Researcher: The target is MTH1187 family thiamine-binding protein, from the TACK group: MTVVADLSIMPVGEGTSLSKYVKRAVEELKRFGLKVDVGAMSTSVEAETTEEIFKAFEKAKEALFEMGAKRVYMVIKIDERRDKPISIESKKSAVLK

The starting nanobody, numbered sequentially like the target, is: EVQLVESGGGLVQPGGSLRLSCAASGRIGIIIAMGWYRQAPGKGRELVAGIMVVGDVTGYADSVKGRFTISRDNAKNTLYLQMNSLRPEDTAVYYCAFNIDILTDDELVSYSYWGQGTLVTVSS

Modelled complex:
Amino acid sequence: MTVVADLSIMPVGEGTSLSKYVKRAVEELKRFGLKVDVGAMSTSVEAETTEEIFKAFEKAKEALFEMGAKRVYMVIKIDERRDKPISIESKKSAVLK
Amino acid sequence: EVQLVESGGGLVQPGGSLRLSCAASGRIGIIIAMGWYRQAPGKGRELVAGIMVVGDVTGYADSVKGRFTISRDNAKNTLYLQMNSLRPEDTAVYYCAFNIDILTDDELVSYSYWGQGTLVTVSS
Repeated sequence: MTVVADLSIMPVGEGTSLSKYVKRAVEELKRFGLKVDVGAMSTSVEAETTEEIFKAFEKAKEALFEMGAKRVYMVIKIDERRDKPISIESKKSAVLK
Repeated sequence: EVQLVESGGGLVQPGGSLRLSCAASGRIGIIIAMGWYRQAPGKGRELVAGIMVVGDVTGYADSVKGRFTISRDNAKNTLYLQMNSLRPEDTAVYYCAFNIDILTDDELVSYSYWGQGTLVTVSS
């Protein structure tokens, strides 16, 4: 893969269970067809292009509004490498070295 | 190399209070987000409260809103959970979790760290 990105997403204010919103966001990322790794406070995804990343994250955001959120907070990190292939697995392996 | 150590759990009567702490130690990179999970016997882990460090944005599960307050001390790399008006259904092992960015040789990695857990029992 060329791109690995990380999404932390949360509804802000009064609402339903925090866990339900986060689970729905993860479901939307999986439904988009991207490989995901669900972490404690964020979800990592792999893609060929940043365009796929932005489309997937937009869908996750909109799903939270559809659930009744009135304000959604997102933190997005994107790492695109054209000098070598990357994956969630290769990045995790680098930490373990 | 990052270690998270929870403390402050114990036995408390319904209506009581406890304050949980989670101290991070080791070679800490950039802390991105922090949270408290809990796991009751026979159930899965549930996110109870979280903080996004950028913007200091907090969120809570509906079951604890108004009773629990998450906070942090950035200078000490410590996360807190103030638990008031405790109920028997709050009985669980409580885990802290941090997402931390770590720079290695030629990778920048977002990694999750978990504590060992601290038991909270709410019983008469």

Modeller: All structures and binding changes here are computed predictions, not measurements.

Researcher: The binder's Gly35, in CDR1, only grazes the target's Met41. Does G35K make binding tighter, looser or the same?

Modeller: Far looser, by prediction, and the model finds no convincing way to seat the binder. A long, charged lysine probably cannot fit where glycine sat. The starting design remains the running best.

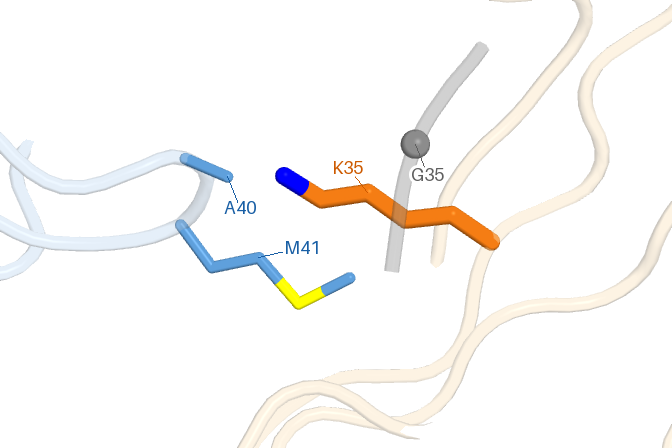
G35K near target Ala40 and Met41, with the old side chain gray, the new one orange and target residues blue. Dashes in these pictures mark polar contacts in a single prediction; some don't hold up in repeat predictions, and the text doesn't count them.

Researcher: In the binder's CDR3, Leu108 hydrogen-bonds through its backbone to target Lys91. Does L108I damage the interface?

Modeller: No, predicted binding benefits, and this becomes the running best. Isoleucine keeps the same bond, while hydrogen bonds elsewhere come and go. Its branching may steady the loop, but the local contacts don't explain the gain.

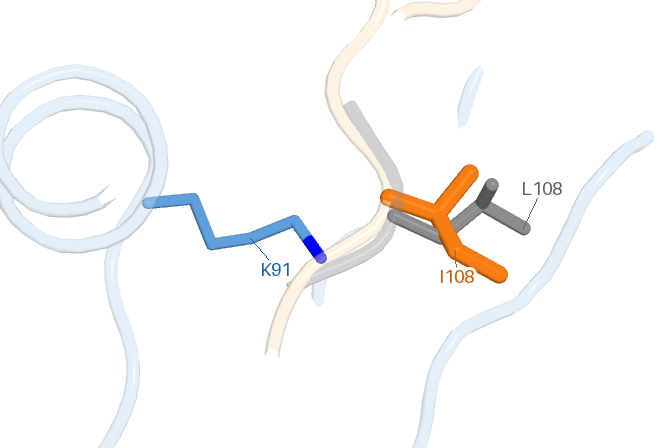
L108I beside target Lys91.

Researcher: Ser112, in CDR3, lies against target Gly39 and Ala40, hydrogen-bonding to the latter's backbone. I claim S112N binds about as well as the running best. True or false?

Modeller: False; it is predicted to bind far better and is carried forward. Asparagine hydrogen-bonds to the target's Met41 backbone and to both the backbone and side chain of Ser42. Its longer amide probably reaches partners that serine cannot.

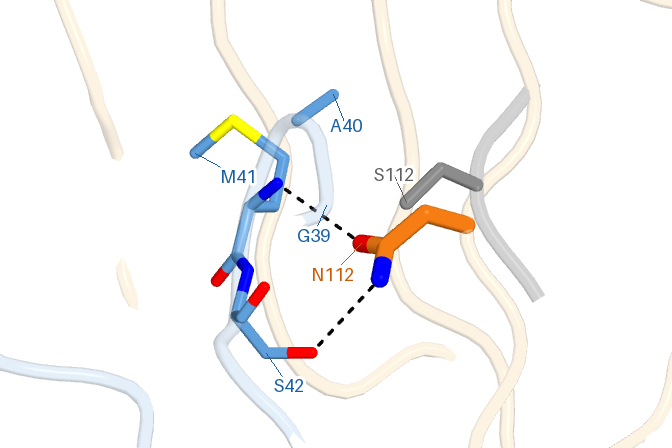
S112N with target Gly39, Ala40, Met41 and Ser42.

Researcher: CDR3's Ser110 hydrogen-bonds to target Asp6 and Lys77. Does S110T compromise binding?

Modeller: Yes, in the prediction, so serine stays. Threonine still bonds to Lys77 and touches Asp6, but no longer hydrogen-bonds to it. The added methyl may be awkward in this polar spot.

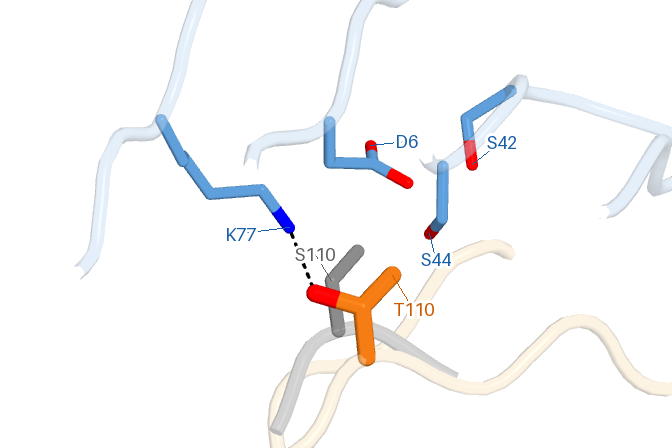
S110T with target Asp6, Ser42, Ser44 and Lys77.

Researcher: Tyr113, in CDR3, just brushes target Val95. Would Y113F be worth keeping?

Modeller: Not especially; computed binding barely changes, and it isn't adopted. Phenylalanine makes the same marginal contact, suggesting that the hydroxyl contributes little.

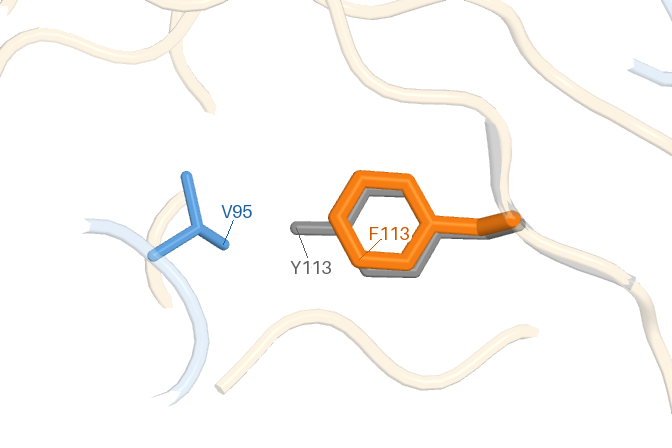
Y113F near target Val95.

Researcher: Back to binder Ser110, bonded to target Asp6 and Lys77. Would S110R hurt the grip?

Modeller: Yes, the predicted grip is much weaker, so it is dropped. Arginine loses both partners and lies against target Glu89, near the like-charged Lys91. Together with threonine, this suggests a site with little room beyond serine.

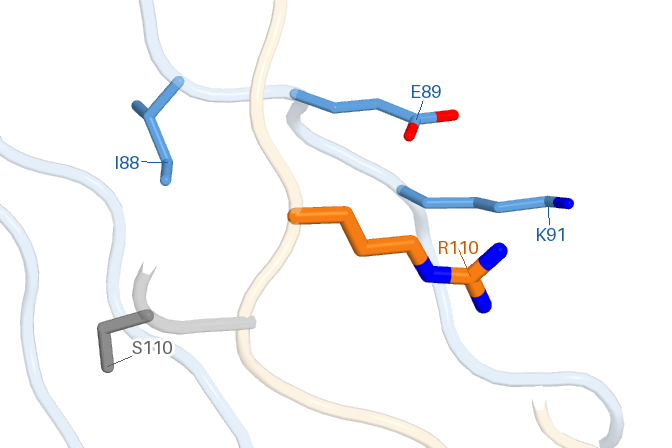
S110R with target Ile88, Glu89 and Lys91, the old binder overlaid on the new pose.

Researcher: CDR3's Glu107 forms salt bridges with target Arg81 and Lys91, touches Ala94 and sits near the like-charged Asp79. Your verdict on E107D?

Modeller: About the same predicted binding, so glutamate stays. The shorter aspartate loses Arg81 and Ala94 and is still near Asp79, but it keeps the Lys91 salt bridge, which may be enough.

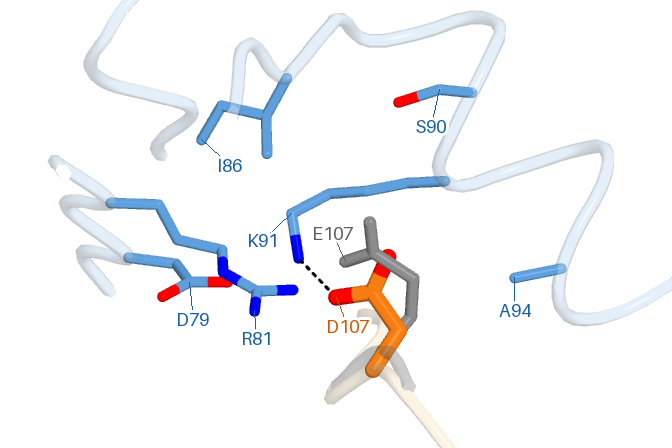
E107D with target Asp79, Arg81, Lys91 and Ala94.

Researcher: Can you tell me whether E107S, at that same glutamate bridging Arg81 and Lys91, damages the interface?

Modeller: Yes, predicted binding suffers badly, and the change is discarded. Serine forms no salt bridge and hardly reaches target Asp79 or Lys91. Since aspartate is tolerated, negative charge seems to matter more than length, even with Asp79 nearby.

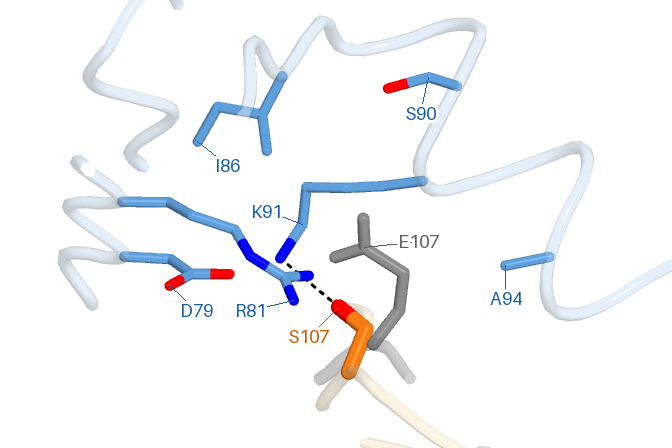
E107S with target Asp79, Arg81, Lys91 and Ala94.

Researcher: Asn99, in CDR3, rests on target Met41 and hydrogen-bonds to Ser42 and Lys77. True or false: N99H binds about equally?

Modeller: False; it is predicted to bind far worse and is set aside. Histidine keeps those contacts, touches target Asp6 and adds a hydrogen bond to Ser8, so the contacts don't explain the loss. Its rigid ring may fit poorly.

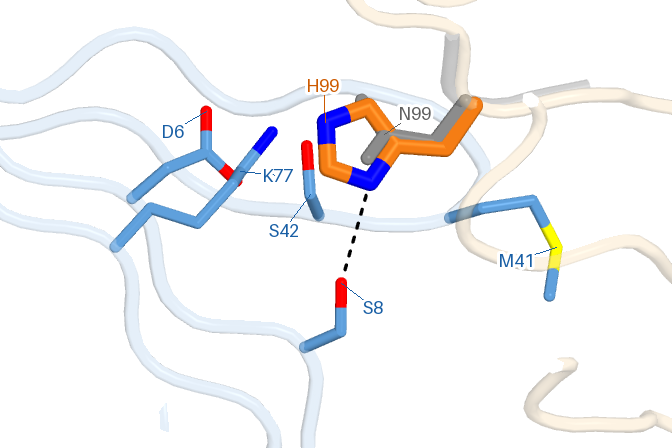
N99H with target Asp6, Ser8, Met41, Ser42 and Lys77.

Researcher: CDR3's Asp106 pairs with target Arg81 and Lys84, and its backbone also hydrogen-bonds to Arg81. Does D106T compromise binding relative to the running best?

Modeller: Yes, computed binding falls, so aspartate stays. Threonine loses the salt bridges and the backbone bond, leaving a faint contact with Arg81. This positive patch appears to need an acidic partner.

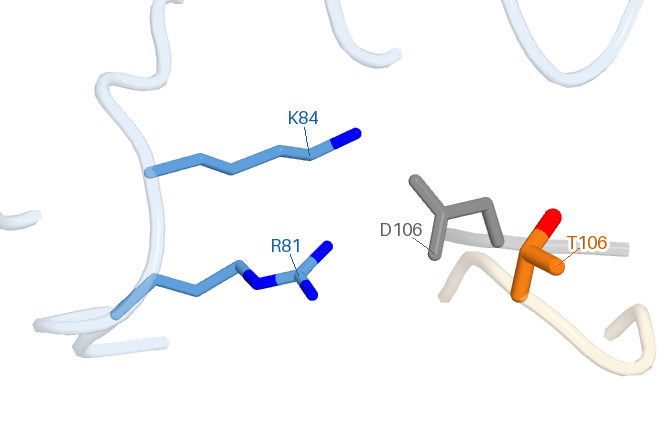
D106T with target Arg81 and Lys84.

Researcher: Returning to binder Gly35, which grazes target Met41, would G35L be worth keeping?

Modeller: No, predicted binding declines sharply. Leucine presses against target Ala40 and Met41, while binder Asn99 loses its bond to Ser42. With both lysine and leucine faring badly, bulk is the likely problem.

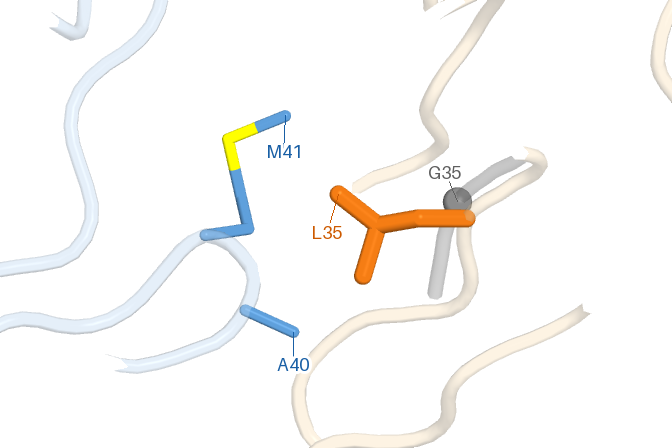
G35L with target Ala40 and Met41.

Researcher: Binder Asn99 still touches target Met41 and bonds to Ser42 and Lys77. Would N99L hurt the grip?

Modeller: No, it is expected to improve it, and this design becomes the running best. Leucine gives up those hydrogen bonds and nestles against Met41 and Ser42. Given histidine's result, a well-shaped nonpolar side chain seems more valuable here than extra hydrogen bonds.

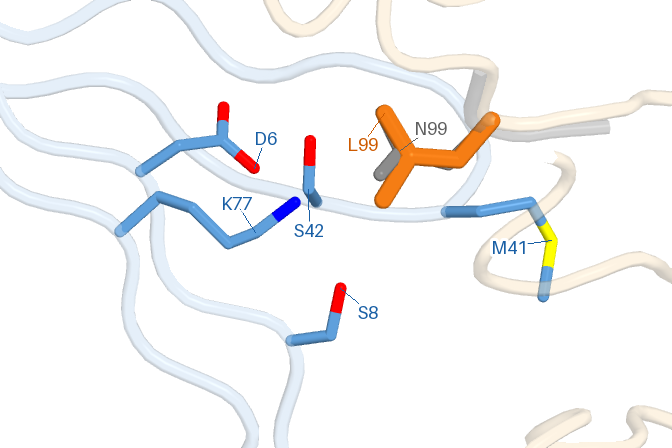
N99L with target Asp6, Ser8, Met41, Ser42 and Lys77.

Researcher: Ala97, at the start of CDR3, also touches target Met41. Is A97I tighter, looser or the same?

Modeller: Looser, the model predicts, so alanine stays. Isoleucine adds contact with target Ala40, but elsewhere binder Asp62 loses its bond to Ser17 and binder Tyr111 leaves Lys92. The extra bulk may nudge the binder out of place.

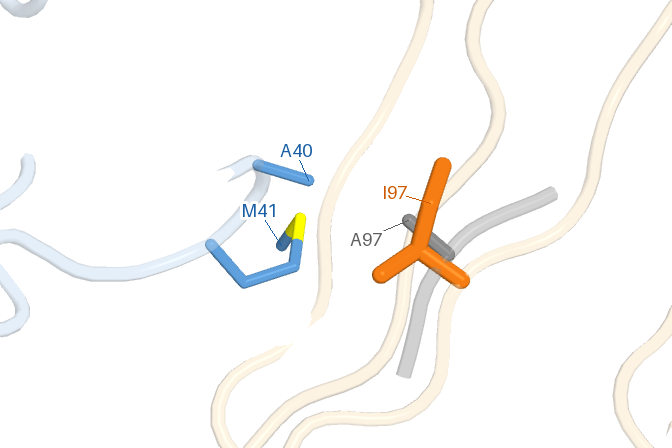
A97I with target Ala40 and Met41.

Researcher: In CDR2, Val54 makes a backbone hydrogen bond to target Tyr73. Does V54I damage the interface?

Modeller: No, predicted binding holds, though with no gain valine stays. Isoleucine keeps the bond, which probably depends little on the side chain.

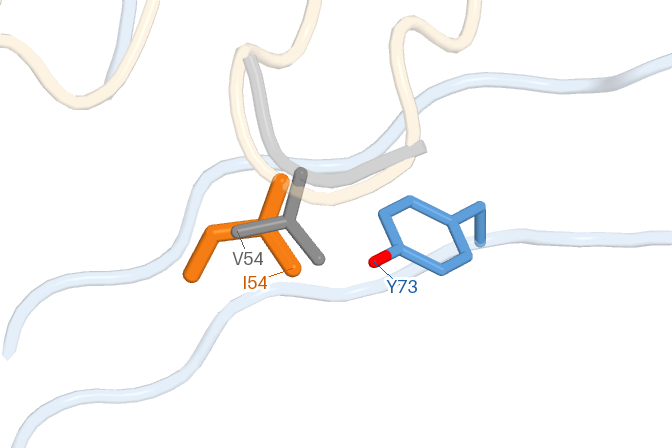
V54I beside target Tyr73.

Researcher: Binder Leu99 now sits against target Met41 and Ser42. I claim L99P matches the running best. True or false?

Modeller: False; it is predicted to bind worse, so leucine stays. Proline touches Ser42 but loses Met41, as does binder Ala97. Being nonpolar seems insufficient: proline is shorter and may also distort the backbone.

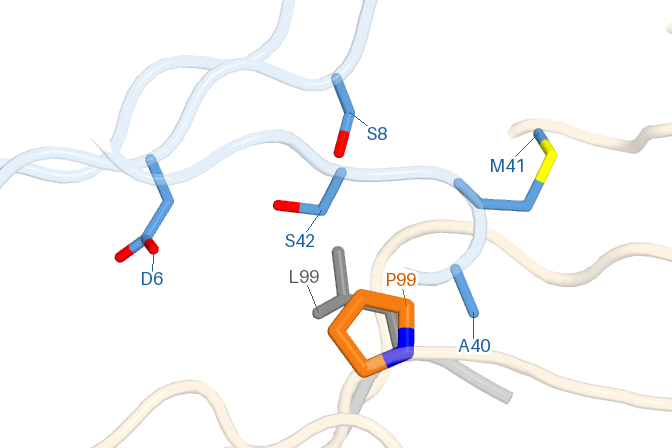
L99P with target Ala40, Met41 and Ser42.

Researcher: CDR3's Tyr111 lies against target Lys92 and Val95. Does Y111Q compromise binding?

Modeller: Yes, modelled binding weakens, and tyrosine stays. Glutamine keeps Val95 but loses Lys92. The broad aromatic ring probably covers this helical surface better.

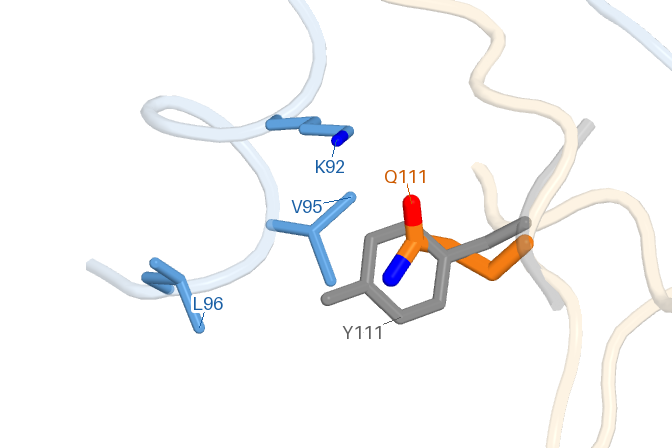
Y111Q with target Lys92, Val95 and Leu96.

Researcher: Which design is best overall?

Modeller: The one carrying L108I, S112N and N99L. It has a confidently modelled interface and is predicted to bind far better than the start: EVQLVESGGGLVQPGGSLRLSCAASGRIGIIIAMGWYRQAPGKGRELVAGIMVVGDVTGYADSVKGRFTISRDNAKNTLYLQMNSLRPEDTAVYYCAFLIDILTDDEIVSYNYWGQGTLVTVSS

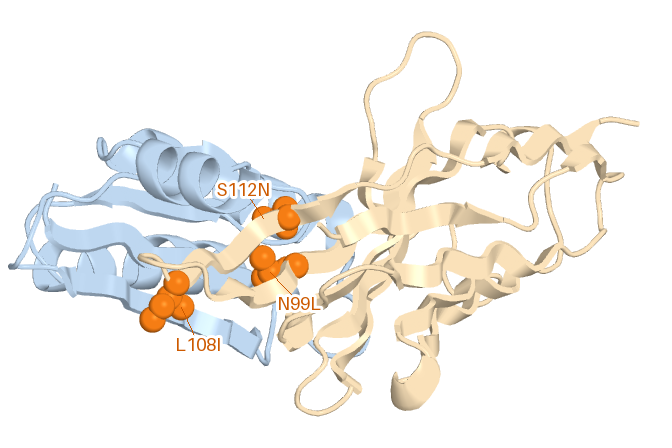
The final complex, with the target pale blue, the binder pale orange and side chains that differ from the start as orange spheres.

Researcher: What does this target want from a binder?

Modeller: The predictions favor a close fit around the target's Gly39 to Ser42 loop. That means asparagine at binder position 112 for hydrogen bonds, leucine at 99 against Met41, and small residues at 35 and 97.

They also favor acidic side chains at binder 106 and 107, facing target Arg81, Lys84 and Lys91. Serine suits 110, by target Asp6 and Lys77; tyrosine suits 111, over Lys92 and Val95; and isoleucine is preferred at 108, for unclear reasons. Binder Met52 and Val57 provide nonpolar contact with target Met10 and Tyr73, though neither is varied here, while 54 and 113 tolerate conservative changes.

For predicted binding, avoid added bulk at 35, 97 or 110, histidine or proline at 99, and the loss of either negative charge or the ring at 111.